Researcher: What is the target, and where does the binder sit on it?

Modeller: It is a DUF4065 domain-containing protein from a Euryarchaeota archaeon, possibly just one domain of it. The site combines helical surfaces with an extended stretch near the N-terminus. The structures are predictions, and every verdict on binding comes from computed assessment of their interfaces, not from measurement.

Researcher: The target sequence is: MPANPAIPTKHGSMSLEQLAEMQPGMARLMVEYSERFWILYYAAKAGNWPLAKYEHSEMMKLGQIVPIVRPKYADGMAEFEATHMEPLLAAITANDWPAFEHAYHEAIAGSDAMHDKFAKSFIRFRLPPEAPPWIEFDPNPRPRR

The starting design, a 78-residue helical minibinder, is: SNVSYQLLEIILVNLAYQISKGEDIDKFQKYVLKGARKFNKEDIKKFIDELKEKLKGMSEEEKVKFVVEKLEEYLKKQ

Each step changes the reference, the best design so far. What happens with phenylalanine 28 to leucine, tyrosine 31 to methionine and leucine 71 to threonine?

Modeller: Predicted binding is reduced. Originally Phe28 rests against target Ile68, Tyr31 against target Pro71 and Ala74, and Leu71 against target Ile7. The variant has no dependable placement. Losing aromatic surface may matter, but the changes cannot be separated.

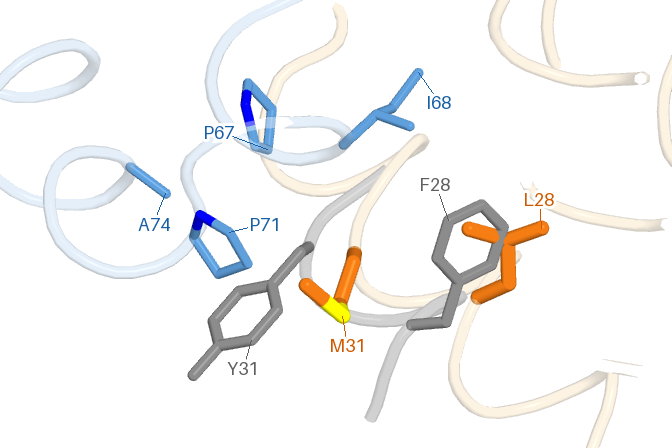
Tyrosine 31 to methionine and phenylalanine 28 to leucine near Ile68, Pro71 and Ala74, with old side chains gray, new ones orange and target residues blue. In every panel, a dashed line is a polar contact in that particular model; the text goes by what most predictions agree on, which may be fewer bonds.

Researcher: What about asparagine 14 to tyrosine?

Modeller: It ranks lower. Asn14, in the binder's first helix, hydrogen-bonds to target Gln23 and touches target Ile68 and Val69. With tyrosine the pose becomes uncertain, perhaps because the ring does not fit.

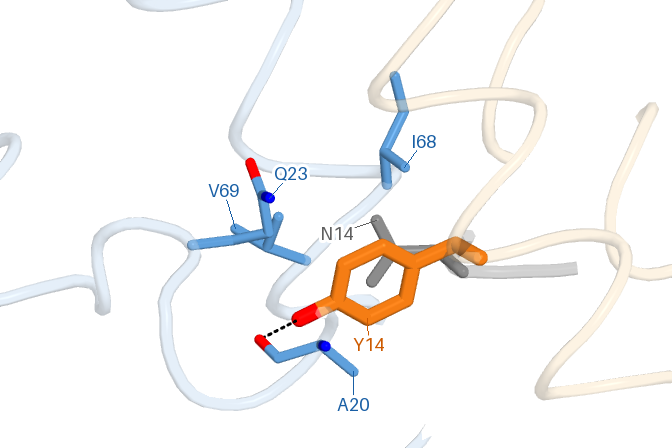
Asparagine 14 to tyrosine, with target Gln23, Ile68 and Val69.

Researcher: Leucine 7 to methionine, glutamate 60 to asparagine and leucine 75 to alanine?

Modeller: That is a poorer predicted binder. Leu7 lies against target Gln64, Leu75 grazes target Ile7 and Pro8, and Glu60 has no consistent partner. No reliable complex emerges, so the cause stays open.

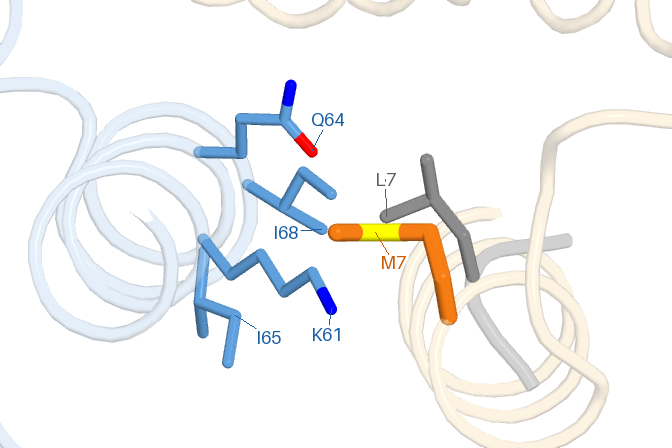
Leucine 7 to methionine, with target Gln64, Ile65 and Ile68.

Researcher: Isoleucine 10 to phenylalanine, valine 68 to leucine and leucine 71 to glutamine?

Modeller: The predicted effect is negative. Binder Ile10 meets target Ile65 and Ile68, while binder Val68 and Leu71 cover target Ile7. The variant cannot be placed with confidence; crowding or added polarity could be responsible.

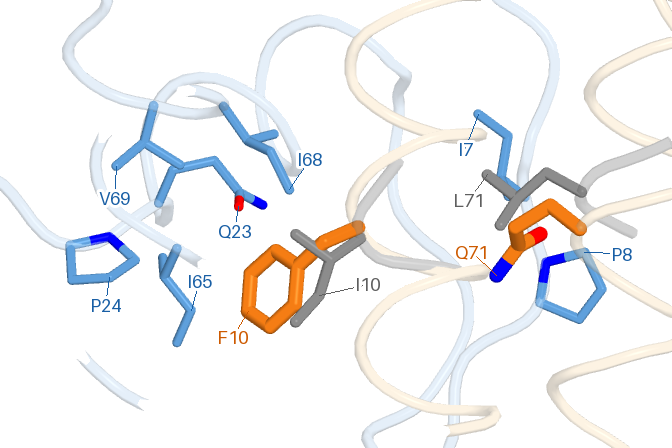
Isoleucine 10 to phenylalanine and leucine 71 to glutamine, with target Ile7, Ile65 and Ile68.

Researcher: And valine 68 to phenylalanine alone?

Modeller: It is predicted to be damaging. From the fourth helix, the valine nestles against target Pro5 and Ile7. Phenylalanine leaves the binding mode unresolved, suggesting limited room there.

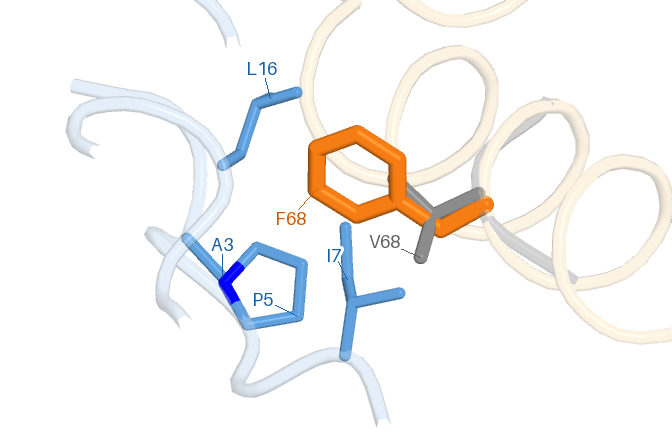
Valine 68 to phenylalanine, overlaid on the earlier pose, with target Pro5 and Ile7.

Researcher: Glutamate 72 to valine?

Modeller: Predicted binding is essentially unchanged. Either side chain touches target Pro8 from the fourth helix, so the charge seems dispensable. The starting design remains the reference.

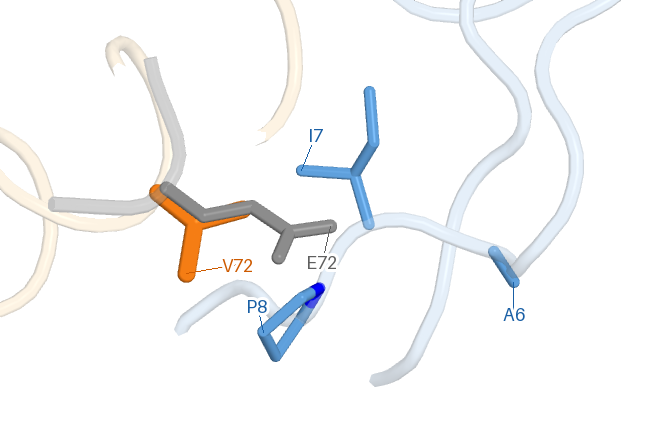
Glutamate 72 to valine, with target Ile7 and Pro8.

Researcher: Isoleucine 10 to leucine?

Modeller: This ranks higher and becomes the reference. Leucine keeps target Ile65 and Ile68 and also reaches Val69. Branching farther from the backbone probably suits this hydrophobic patch, even though binder Val13's contact and Asn14's hydrogen bond with target Gln23 disappear.

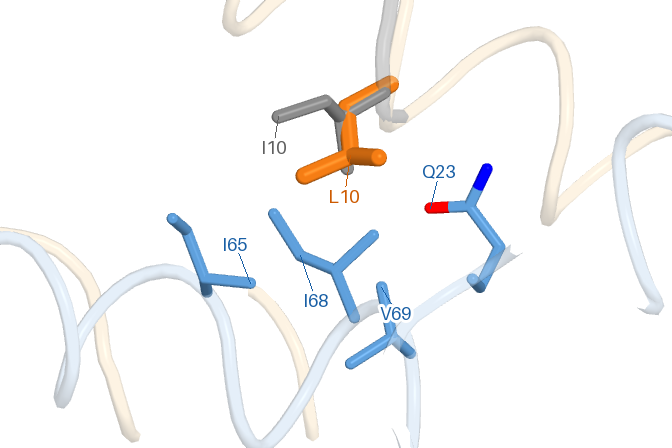
Isoleucine 10 to leucine, with target Ile65, Ile68 and Val69.

Researcher: Arginine 37 to leucine?

Modeller: Predicted binding is improved, and the change is carried forward. In the reference, this loop arginine leans on target Met60. Leucine adds target Lys61 and Gln64, and its backbone hydrogen-bonds to Gln64. A compact nonpolar group plausibly fits better against methionine and the carbon stems of those polar neighbours.

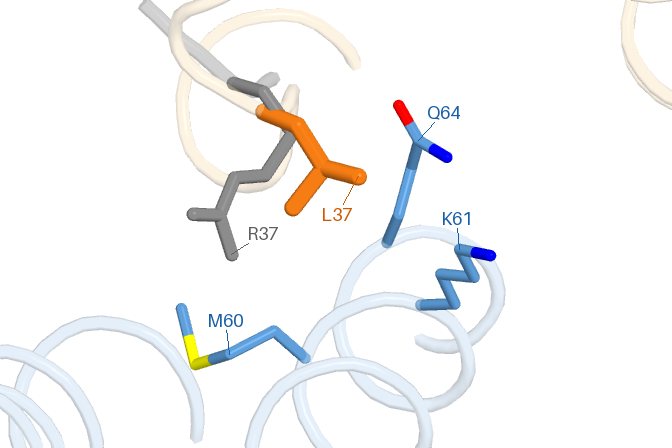
Arginine 37 to leucine, with target Met60, Lys61 and Gln64.

Researcher: Asparagine 14 to leucine?

Modeller: It is a much poorer predicted binder. Asn14 still touches target Ile68 and Val69, but leucine yields no trustworthy pose. Given those hydrophobic neighbours, the contacts do not explain the drop.

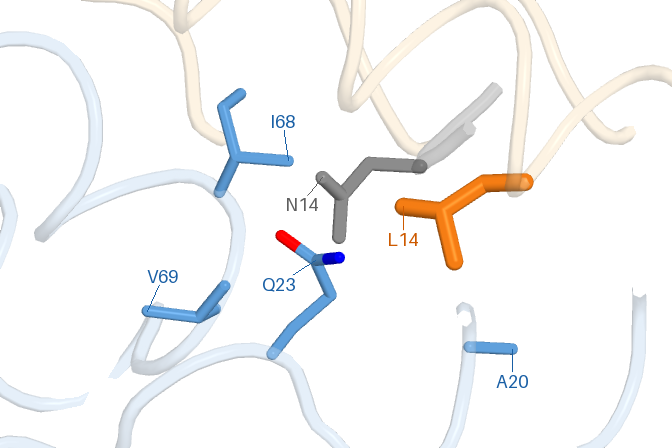
Asparagine 14 to leucine, with target Gln23, Ile68 and Val69.

Researcher: Glutamine 18 to methionine, valine 68 to isoleucine and glutamine 78 to asparagine?

Modeller: Together they rank lower. Met18 gives up a faint contact with target Pro71, and Asn78 brushes target Lys10 as the glutamine does. The new isoleucine touches target Pro5 as well as Ile7, but binder Val64 loses target Ala3 and Pro5. No single change can be blamed.

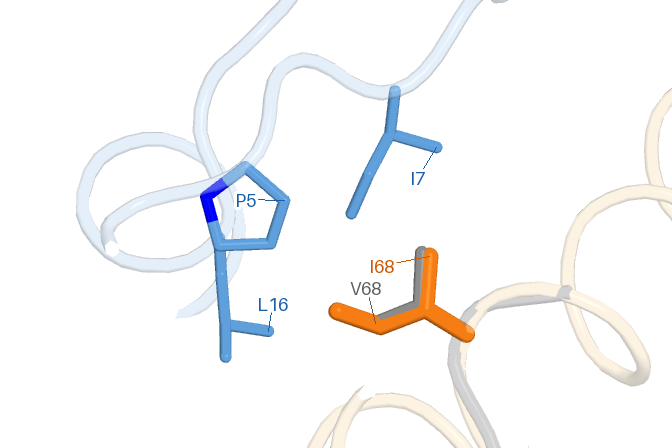
Valine 68 to isoleucine, with target Pro5, Ile7 and Leu16.

Researcher: Asparagine 14 to glutamine?

Modeller: The predicted effect is negative. Glutamine retains target Ile68 and Val69, while binder Val13 gains target Ala20 and binder Val64 loses target Ala3. Taken with tyrosine and leucine, this suggests the position needs both asparagine's short reach and its polarity.

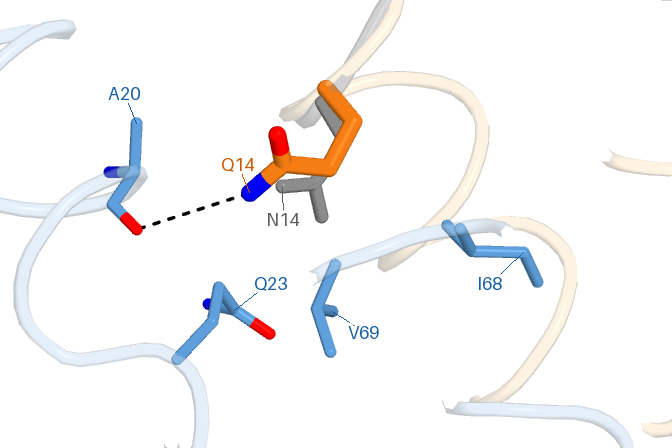
Asparagine 14 to glutamine, with target Ala20, Ile68 and Val69.

Researcher: Valine 32 to lysine?

Modeller: Predicted binding is sharply reduced. Val32, in the second helix, sits against target Ile68, and with lysine no convincing complex forms. Putting a charge into that hydrophobic contact is the likely cost.

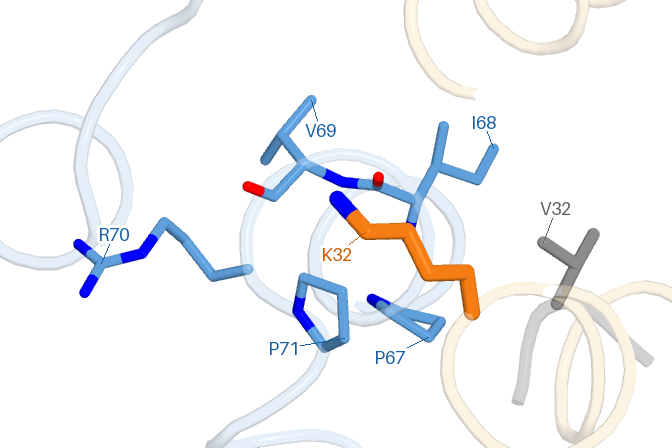
Valine 32 to lysine, overlaid on the earlier pose, with target Pro67, Ile68 and Val69.

Researcher: Valine 68 to histidine?

Modeller: It ranks lower. Histidine touches target Pro5 in place of Ile7. Binder Val64 loses target Ala3 and Pro5, although binder Gln78 settles against target Lys10. As with phenylalanine, a side chain larger than valine seems to fit badly.

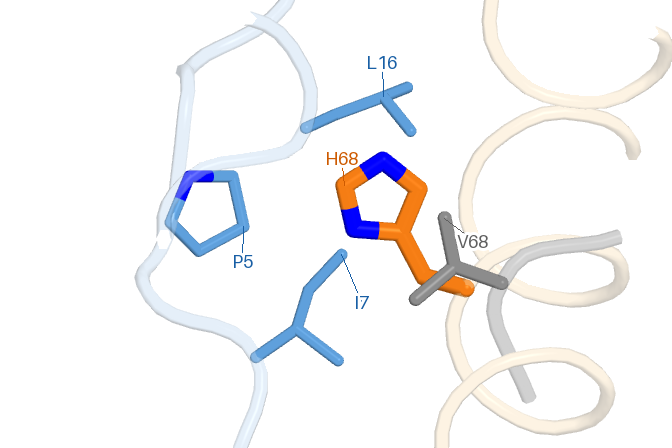
Valine 68 to histidine, with target Pro5 and Ile7.

Researcher: Leucine 7 to histidine, isoleucine 11 to valine and glycine 35 to histidine?

Modeller: The set is predicted to be very damaging. In the reference, Leu7 meets target Gln64, Ile11 meets target Ile68, and Gly35 skims target Gly63, Gln64 and Pro67. The variant's position is unclear. Lost hydrophobic contact or bulk replacing glycine could each contribute.

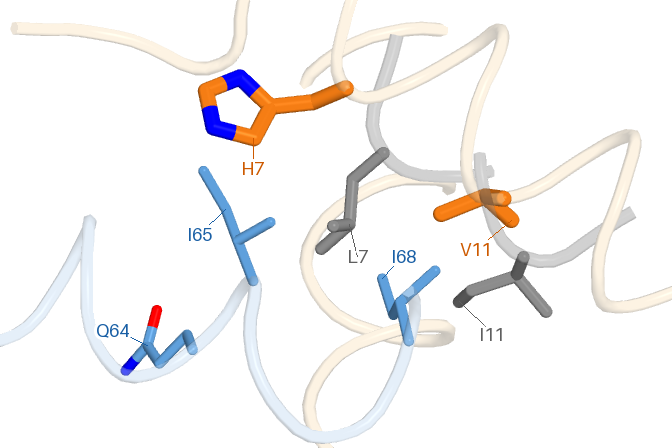
Leucine 7 to histidine and isoleucine 11 to valine, with target Gln64, Ile65 and Ile68.

Researcher: Leucine 10 to aspartate, asparagine 14 to methionine and serine 20 to tryptophan?

Modeller: This is a poorer predicted binder. Where Ser20 makes only glancing contact, tryptophan spreads over target Met1, Pro2, Asn4, Leu16 and Glu17 and hydrogen-bonds to the backbone of Pro2 and Ala3. Met14 adds target Ala20 and Gln23. However, Asp10 gives up leucine's hold on the hydrophobic patch, merely grazing target Gln23 and Ile68. That loss may outweigh the new contacts, though no change is isolated.

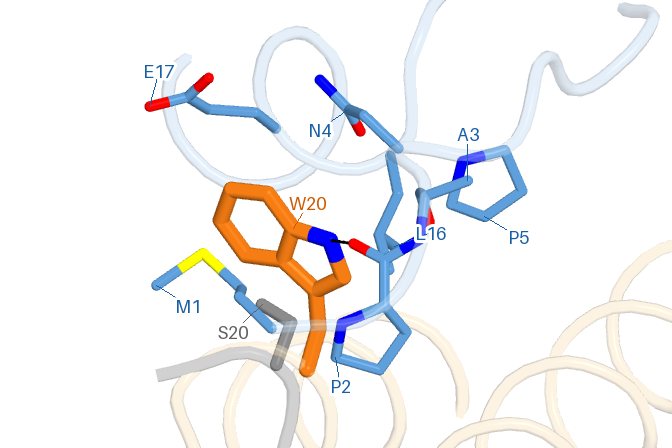
Serine 20 to tryptophan, with target Met1, Pro2, Ala3, Leu16 and Glu17.

Researcher: Leucine 10 to tryptophan?

Modeller: It ranks far lower. Tryptophan keeps target Ile65 and Val69 and reaches Gln23 and Pro24, but loses Ile68. Binder Asn14 regains its hydrogen bond to target Gln23, while binder Val64 loses target Ala3 and Pro5. The ring is probably too large for leucine's space.

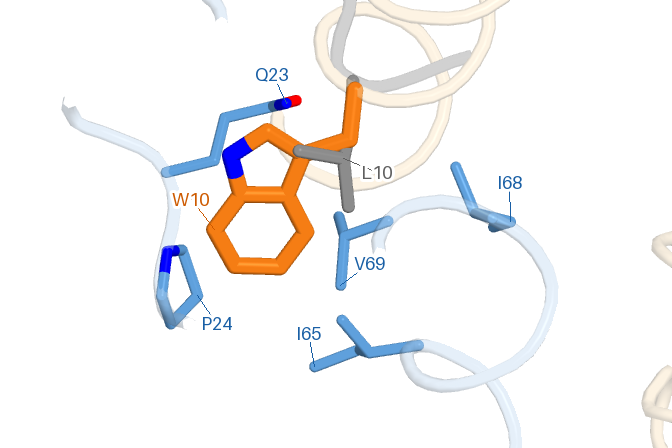
Leucine 10 to tryptophan, with target Gln23, Pro24, Ile65, Ile68 and Val69.

Researcher: Glutamine 6 to lysine, glutamine 18 to arginine and asparagine 40 to glutamine?

Modeller: The combination is predicted to be advantageous and becomes the reference. Gln18 only brushes target Pro71, whereas arginine lies against it and hydrogen-bonds to the backbone of target Ile68 and Val69. Gln40 preserves the hydrogen bond to target Gln64, and position 6 has no lasting contact either way. Binder Tyr17 gains target Leu16, while Leu37 loses target Lys61 and its backbone hydrogen bond. Arginine's long reach to backbone carbonyls is a plausible explanation, but it is not tested alone.

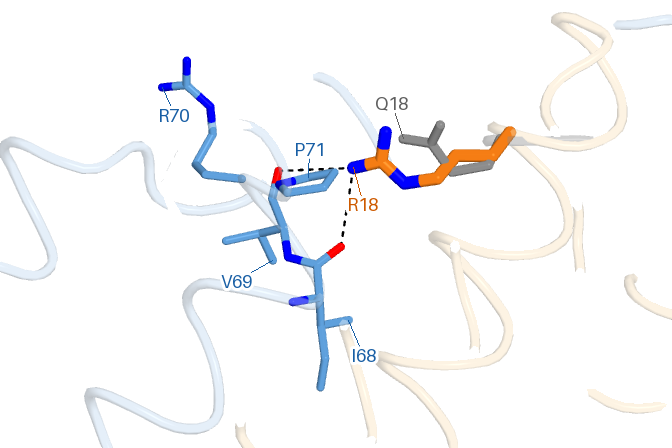
Glutamine 18 to arginine, with target Ile68, Val69 and Pro71.

Researcher: Which design comes out best overall?

Modeller: This last one, carrying Lys6, Leu10, Arg18, Leu37 and Gln40. It is a far better predicted binder than the start, with a confidently modelled interface.

Its sequence is: SNVSYKLLELILVNLAYRISKGEDIDKFQKYVLKGALKFQKEDIKKFIDELKEKLKGMSEEEKVKFVVEKLEEYLKKQ

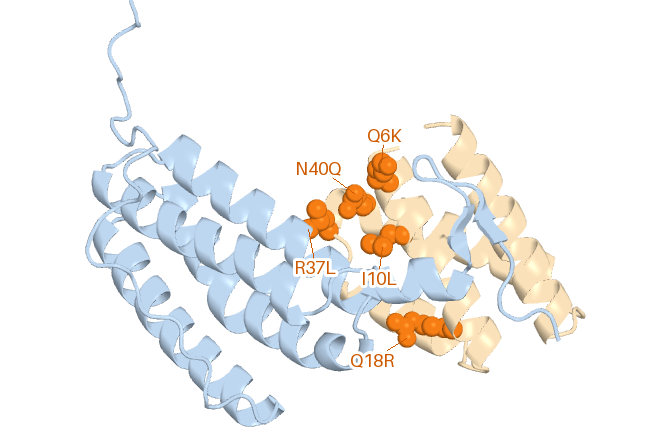
The final complex, with the target pale blue, the binder pale orange and side chains that differ from the start as orange spheres.

Researcher: So what does this target want from a binder?

Modeller: The predictions favor a close hydrophobic fit around target Ile65, Ile68 and Val69, supplied by binder Leu10, Ile11, Phe28 and Val32, with a short, polar Asn14 alongside. They favor leucine at 37 against target Met60, and a small valine at 68, beside Leu71, against target Pro5 and Ile7.

Around these, the best design has binder Tyr17 over target Leu16 and Ala20, Tyr31 against target Pro71, Arg18 bonding to the target backbone, Gln40 bonding to target Gln64, and Lys34 in a salt bridge with target Asp75. None of those is tested individually. Binder position 72 accepts glutamate or valine.

The predictions argue against rings at binder positions 10, 14 and 68, lysine at 32, and even modest replacements for Asn14. They favor preserving the fit at the hydrophobic centre before adding contacts at the rim.